# A minibinder against a Bacillota GCN5-related N-acetyltransferase

The starting design was a 63-residue minibinder with three helices, set against a GCN5-related N-acetyltransferase from Bacillota. The structures and binding effects described here were all computed, not measured.

Target: MNIKLRKLKQKDAPLMLEWMQDKEITSCFRFDAQSMTIEKVYSFIEKAQDISTDMHLAIINEEDEYLGTISLKEIDSINHTAEYAISMRKCAIGSGVARSATEKLLDKAFNEVKINKVYLNVLSDNIRAIKFYEKLGFSFEGEFKDHLFINGKYKSIKWYGIFKVDFMKSI

Starting design: MSRLRRRRRERFVRKLMRFFGLTRREARRLMREHGLDPFNPNFFFFMVAMFAIVEEYLERKRR

Co-folded model of the target and the binder:
């Protein structure tokens, strides 16, 4: 599947709303997913473009259909670092979309935004995501033990990073 | 560790103050009440949900 990255558009909102109402995602927050409306998603899309420390991009197929959002956040123009995040529609999971989108985002980060290091965190028990990031060339940097309390359980998070030089070797 | 959590939380608090005109106390309270932790890896959902929560708060405040 060929994918592209572009700025979020208002037409993406219905499909963004679809995954935001998924109970697996919403159960981690004290947020009533039923209170999320299309109008609130429209407002976010409009306002998110003005967050100067963030870059939120739609992952689209060749028909310009929204498949997910991929982001650089906490862009630091002094230290040349940024944090990575990705959210995918269920229909796009396991199809190579996340890998392709991540490679395109890293290329933009290193070559257009002039970032030296991209980093992320992930729940320590999320073995599938950890393996995915390791295959992409991310390296383990440390663990914050019992750093979150979610649904009555303490959760550890692991930090991974990738540098421009290591990304260029992998492509 | 408590310093790293405070620093990360305060950066997001400042985003809410800038984009919505909230006081620091209001922004901190809304994040706390809704269980919004900026270390949560599901960050994009966090961002959209927080914007929605703040907009609803401001609508009620105007009435």

The binder's first helix formed salt bridges with target D54, E74 and E83. From a loop, binder F39 rested against target F144, H147, I157 and W159. The third helix covered a hydrophobic surface including target W19, M20, F29, F31 and F44. Each step was compared with the parent, the best design up to that point.

## F to S at position 43, M to E at position 47

Binder F43 had lain against target K73 and A85, and binder M47 against target F44. The modelled interface improved, and both swaps were kept. S43 made little contact, while E47 formed a salt bridge with target K73. That pairing may have outweighed the nearness of the target's acidic D54 and E74, though neither swap was tested alone.

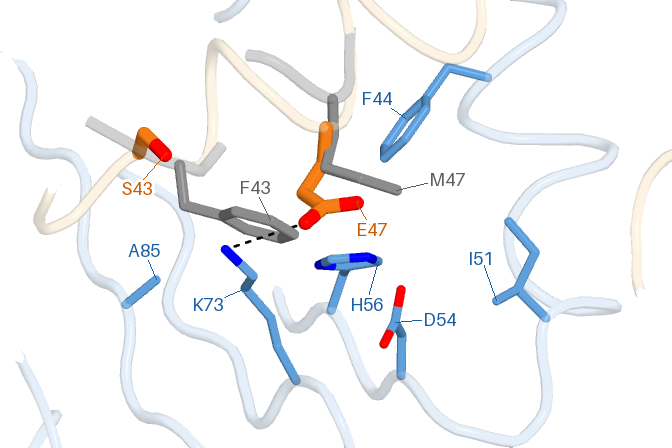
Binder M to E at position 47 and F to S at position 43 near target F44, H56 and K73, with old side chains gray, new ones orange and target residues blue. Dashes in these pictures mark polar contacts in a single prediction; the discussion ignores those that don't recur across predictions.

## F to E at position 44, F to V at position 45

Binder F44 had contacted target M16, W19, M20, F44, H56, T69 and S87, and binder F45 had touched target W19, M20, I25, T26 and F29. The pair was predicted to be deleterious and was dropped. E44 hydrogen-bonded to target H56 and S71, but both new residues covered less hydrophobic surface. Burying a carboxylate probably cost more than those bonds returned.

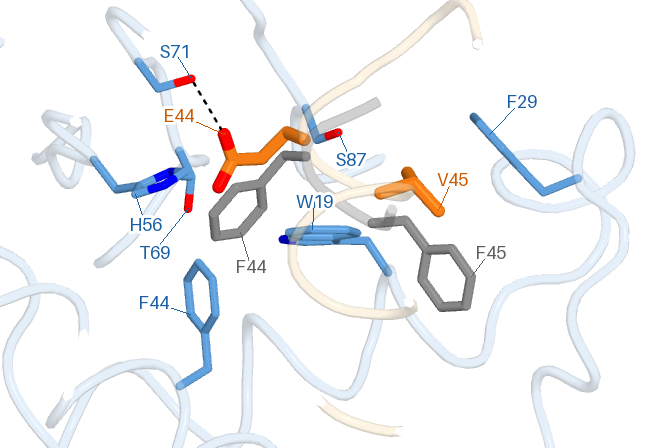
Binder F to E at position 44 and F to V at position 45, with target W19, F29, H56 and S71.

## F to A at position 45, A to I at position 49

Binder F45 had spanned target W19 to F29, whereas binder A49 only grazed target M36. The modelled interface improved, making this the parent. A45 retained only target W19, and I49 reached target F29 and F31. Moving bulk one turn along the helix may have seated it better.

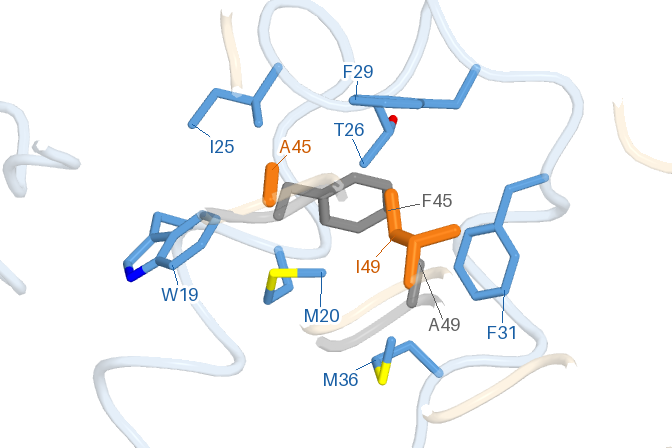
Binder F to A at position 45 and A to I at position 49, with target W19, F29 and F31.

## F to Y at position 46

Binder F46 had leaned on target F29. The swap was predicted to be deleterious and was discarded. Y46 kept that contact, but the binder's salt bridge to target K47 and backbone hydrogen bond to target N121 disappeared. The added hydroxyl found no partner and may have shifted the fit.

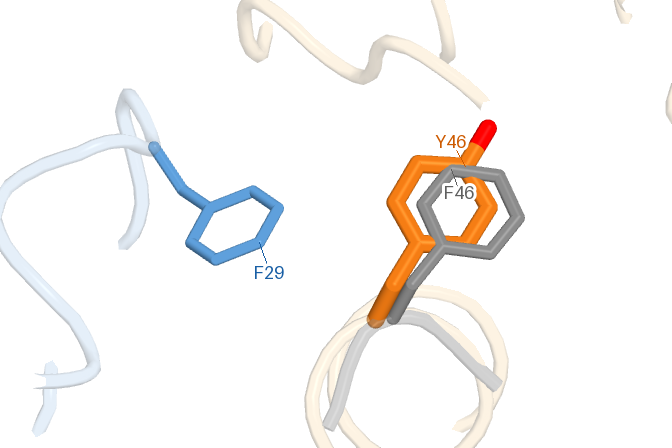
Binder F to Y at position 46, beside target F29.

## R to L at position 11

Binder R11 had formed a salt bridge with target E74. Replacing it was predicted to be beneficial, and leucine stayed. L11 scarcely reached E74 and nothing was gained elsewhere, so the contacts did not explain the result.

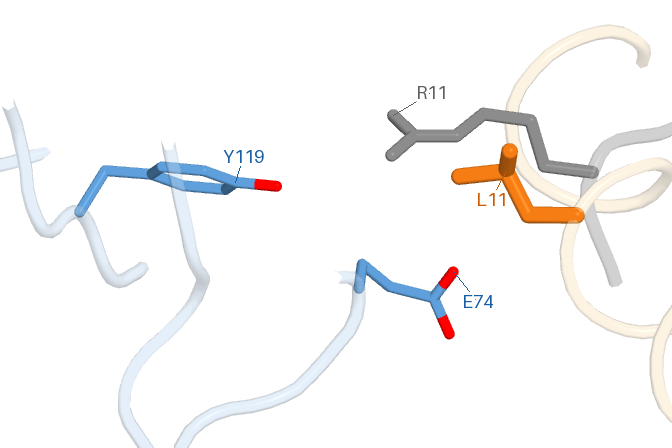
Binder R to L at position 11, with target E74 and Y119.

## F to V at position 19, F to L at position 46, E to D at position 56

Binder F19 had touched target D50 and I51, binder F46 had met target F29, and binder E56 had brushed target K40. The modelled interface improved, and all three were carried forward. V19 kept target I51, L46 kept target F29, and D56 stayed marginal. Smaller side chains may have let the helices settle, but no single swap could be credited.

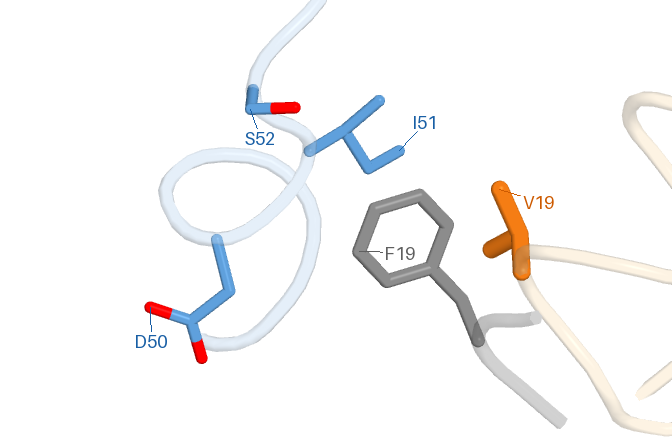
Binder F to V at position 19, with target D50, I51 and S52.

## R to E at position 9, S to Y at position 43

Binder R9 had no lasting target contact, and binder S43 had hydrogen-bonded to target K73. The pair was predicted to be neutral, so the parent stood. E9 remained unengaged. Y43 lay against target K73 and E83 and hydrogen-bonded to target E74, apparently an even exchange.

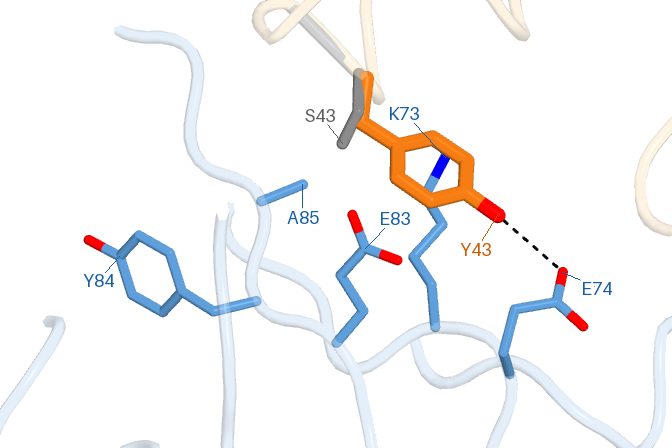
Binder S to Y at position 43, with target K73, E74 and E83.

## L to F at position 4, G to Q at position 35, S to Y at position 43

Binder L4 had touched target F144, binder G35 had skimmed target F29 and R30, and binder S43 had bonded to target K73. The modelled interface deteriorated sharply, and none was kept. F4 added target W159, Q35 met target R30, and Y43 rested on target K73, but backbone hydrogen bonds to target R30 and N121 were lost. Since Y43 had been tolerated earlier, suspicion fell on the other swaps, perhaps the loss of a flexible loop glycine.

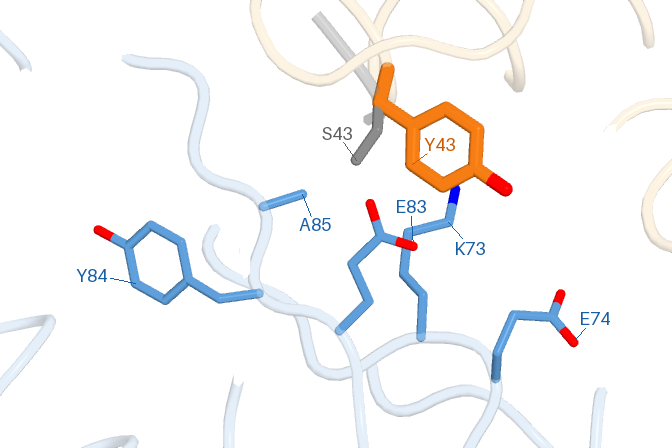
Binder S to Y at position 43, with target K73, E83 and A85.

## N to H at position 42, F to I at position 51

Binder N42 had contacted target F29, while binder F51 covered target F44, K47, A48 and I51. These swaps were predicted to be deleterious and were set aside. H42 moved to target I25, and the binder's I51 held only target F44. Losing the ring's reach was a plausible cause, though it was not isolated.

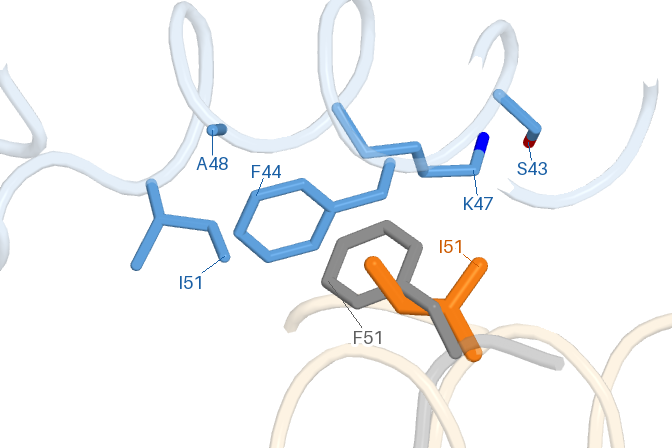
Binder F to I at position 51, with target F44, K47, A48 and I51.

## N to F at position 40

Binder N40 had touched target F29 and hydrogen-bonded to the backbone of target C28. The modelled interface was essentially unchanged, and the parent remained. F40 contacted target C28, F29, L148 and I150, so added packing may simply have offset the lost bond.

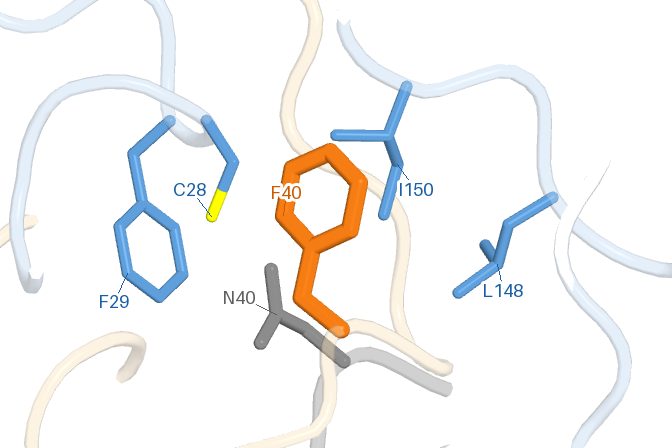
Binder N to F at position 40, with target C28, F29, L148 and I150.

## F to Y at position 12, F to L at position 44

Binder F12 had no persistent partner, and binder F44 had sat among target M16, W19, F44, H56 and T69. The combination was predicted to be beneficial and became the parent. Y12 hydrogen-bonded to target K73, and L44 kept target W19 and T69. Leucine may have fitted this pocket more easily while keeping it nonpolar.

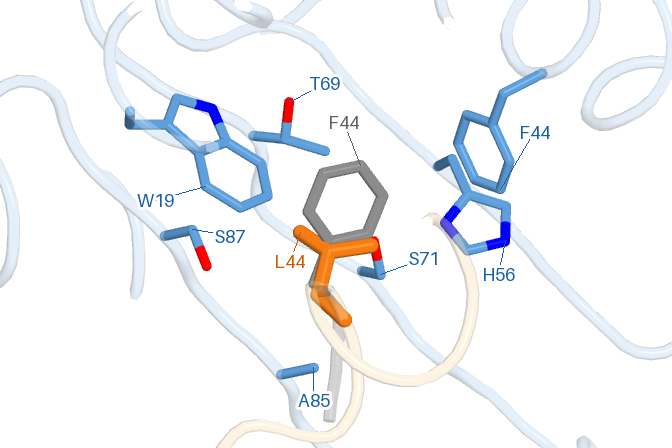
Binder F to L at position 44, with target W19, F44, H56 and T69.

## L to A at position 11, P to R at position 41, D to S at position 56

Binder L11 had grazed target E74, binder P41 had nestled against target N121, V122 and L123, and binder D56 had by now formed a salt bridge with target K40. The modelled interface deteriorated greatly, and the swaps were dropped. A11 stayed peripheral, R41 touched target C28 and L123, and S56 hydrogen-bonded to target K40. Binder F39 lost its backbone bond to target N121, suggesting that proline had held the loop in shape.

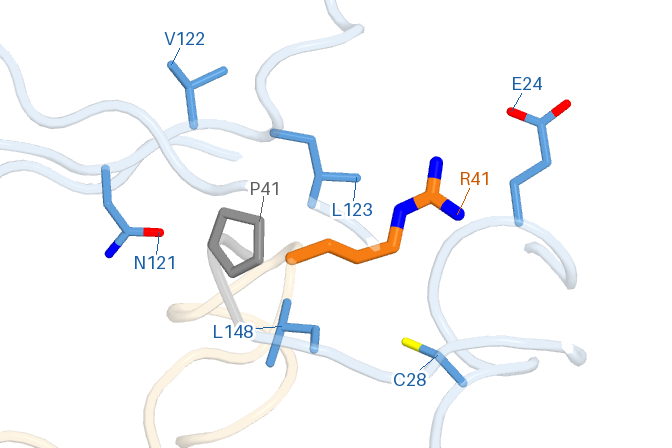
Binder P to R at position 41, with target C28, N121, V122 and L123.

## K to F at position 15, F to S at position 39, S to F at position 43

Binder K15 had touched target I51 and paired with target D54 and E74. Binder F39 had lain against target F144, H147, I157 and W159, and the backbone of binder S43 had bonded to target K73. The set was predicted to be strongly deleterious and was rejected. F15 kept only target I51, S39 hydrogen-bonded to target N121 and H147, and F43 leaned on target K73. Losing both the salt bridges and the aromatic packing probably explained the fall.

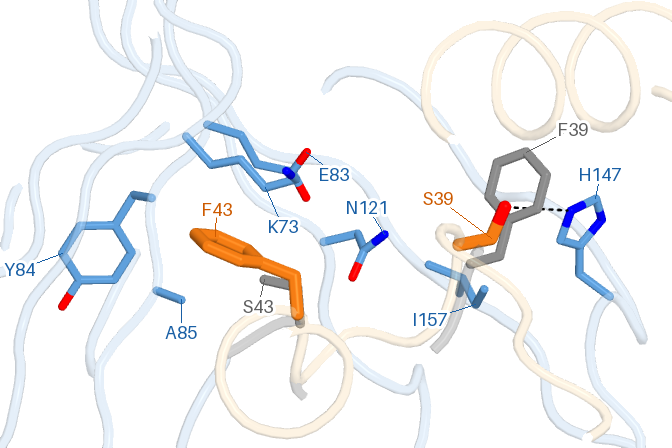
Binder F to S at position 39 and S to F at position 43, with target K73, N121, H147 and I157.

## V to I at position 19, E to Q at position 33

Binder V19 had touched target K47 and I51, and binder E33 had hardly reached target R30. The predicted effect was neutral, and neither swap was adopted. I19 added target D50, while Q33 had no steady partner. Both positions seemed to tolerate conservative changes.

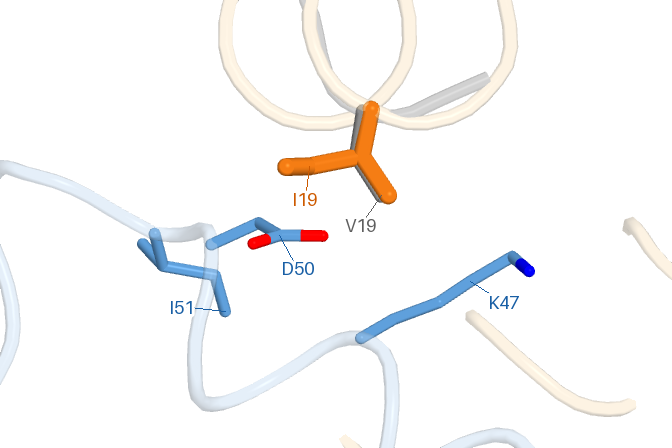
Binder V to I at position 19, with target K47, D50 and I51.

## Y to H at position 12

Binder Y12 had hydrogen-bonded to target K73. The modelled interface held about level, and tyrosine stayed. H12 made no lasting contact, which suggested that the bond mattered little and that the earlier gain owed more to binder L44.

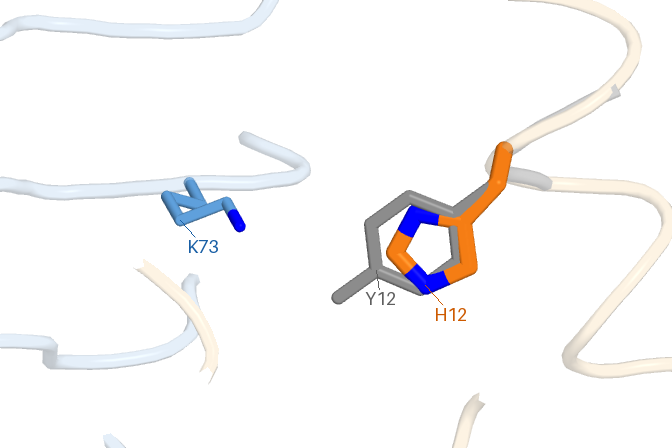
Binder Y to H at position 12, beside target K73.

## V to A at position 48, I to E at position 49

Binder V48 had contacted target M20, M36 and F44, and binder I49 had covered target M20, F29 and F31. The modelled interface deteriorated, so the parent was retained. A48 kept only target M20 and E49 only target F31, while binder L46 and I53 lost their aromatic partners. Thinner packing and a charge on a hydrophobic patch were the likely causes.

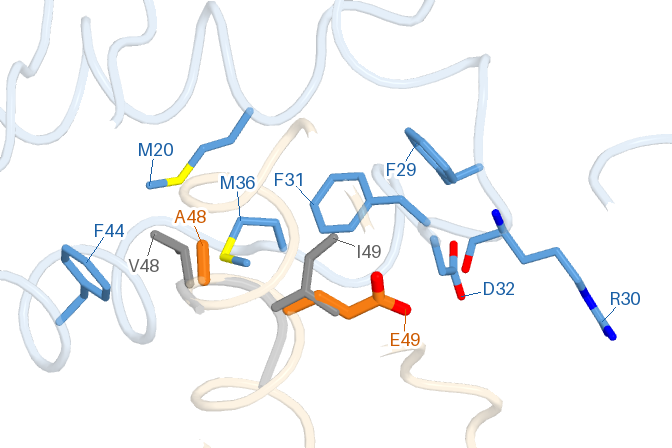
Binder V to A at position 48 and I to E at position 49, with target M20, F29, F31 and M36.

## The final design

The best design came from the step that introduced binder Y12 and L44. It also carried L11, V19, S43, A45, L46, E47, I49 and D56. Its modelled interface was far better than the starting one and was predicted with confidence.

Final design: MSRLRRRRRELYVRKLMRVFGLTRREARRLMREHGLDPFNPNSLALEVIMFAIVEDYLERKRR

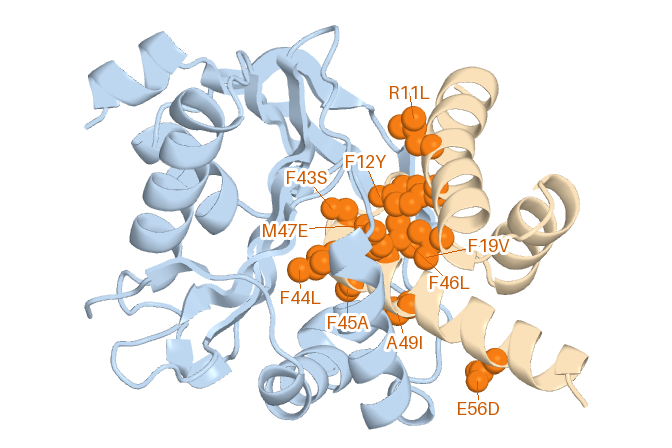
The whole final complex, with the target pale blue, the binder pale orange and side chains that differ from the start as orange spheres.

## What this target wants from a binder

The predictions favored a nonpolar face on the binder's third helix: leucine at 44 against target W19 and T69, alanine at 45, and aliphatic residues at 46, 48 and 49 over target M20, F29, F31 and M36. They also favored keeping the binder's aromatic F39 against target F144, H147, I157 and W159, its proline at 41, and its F51 against target F44 and I51. The preferred charges were binder K15 facing target D54 and E74, and binder E47 facing target K73. Most of these preferences were inferred from combined swaps.

Binder positions 12, 19 and 40 appeared flexible, and leucine was predicted to outperform arginine at 11. The models argued against tyrosine at binder position 46 and, less directly, against acids at 44 or 49, smaller residues at 39, 48 or 51, and replacing G35 or P41.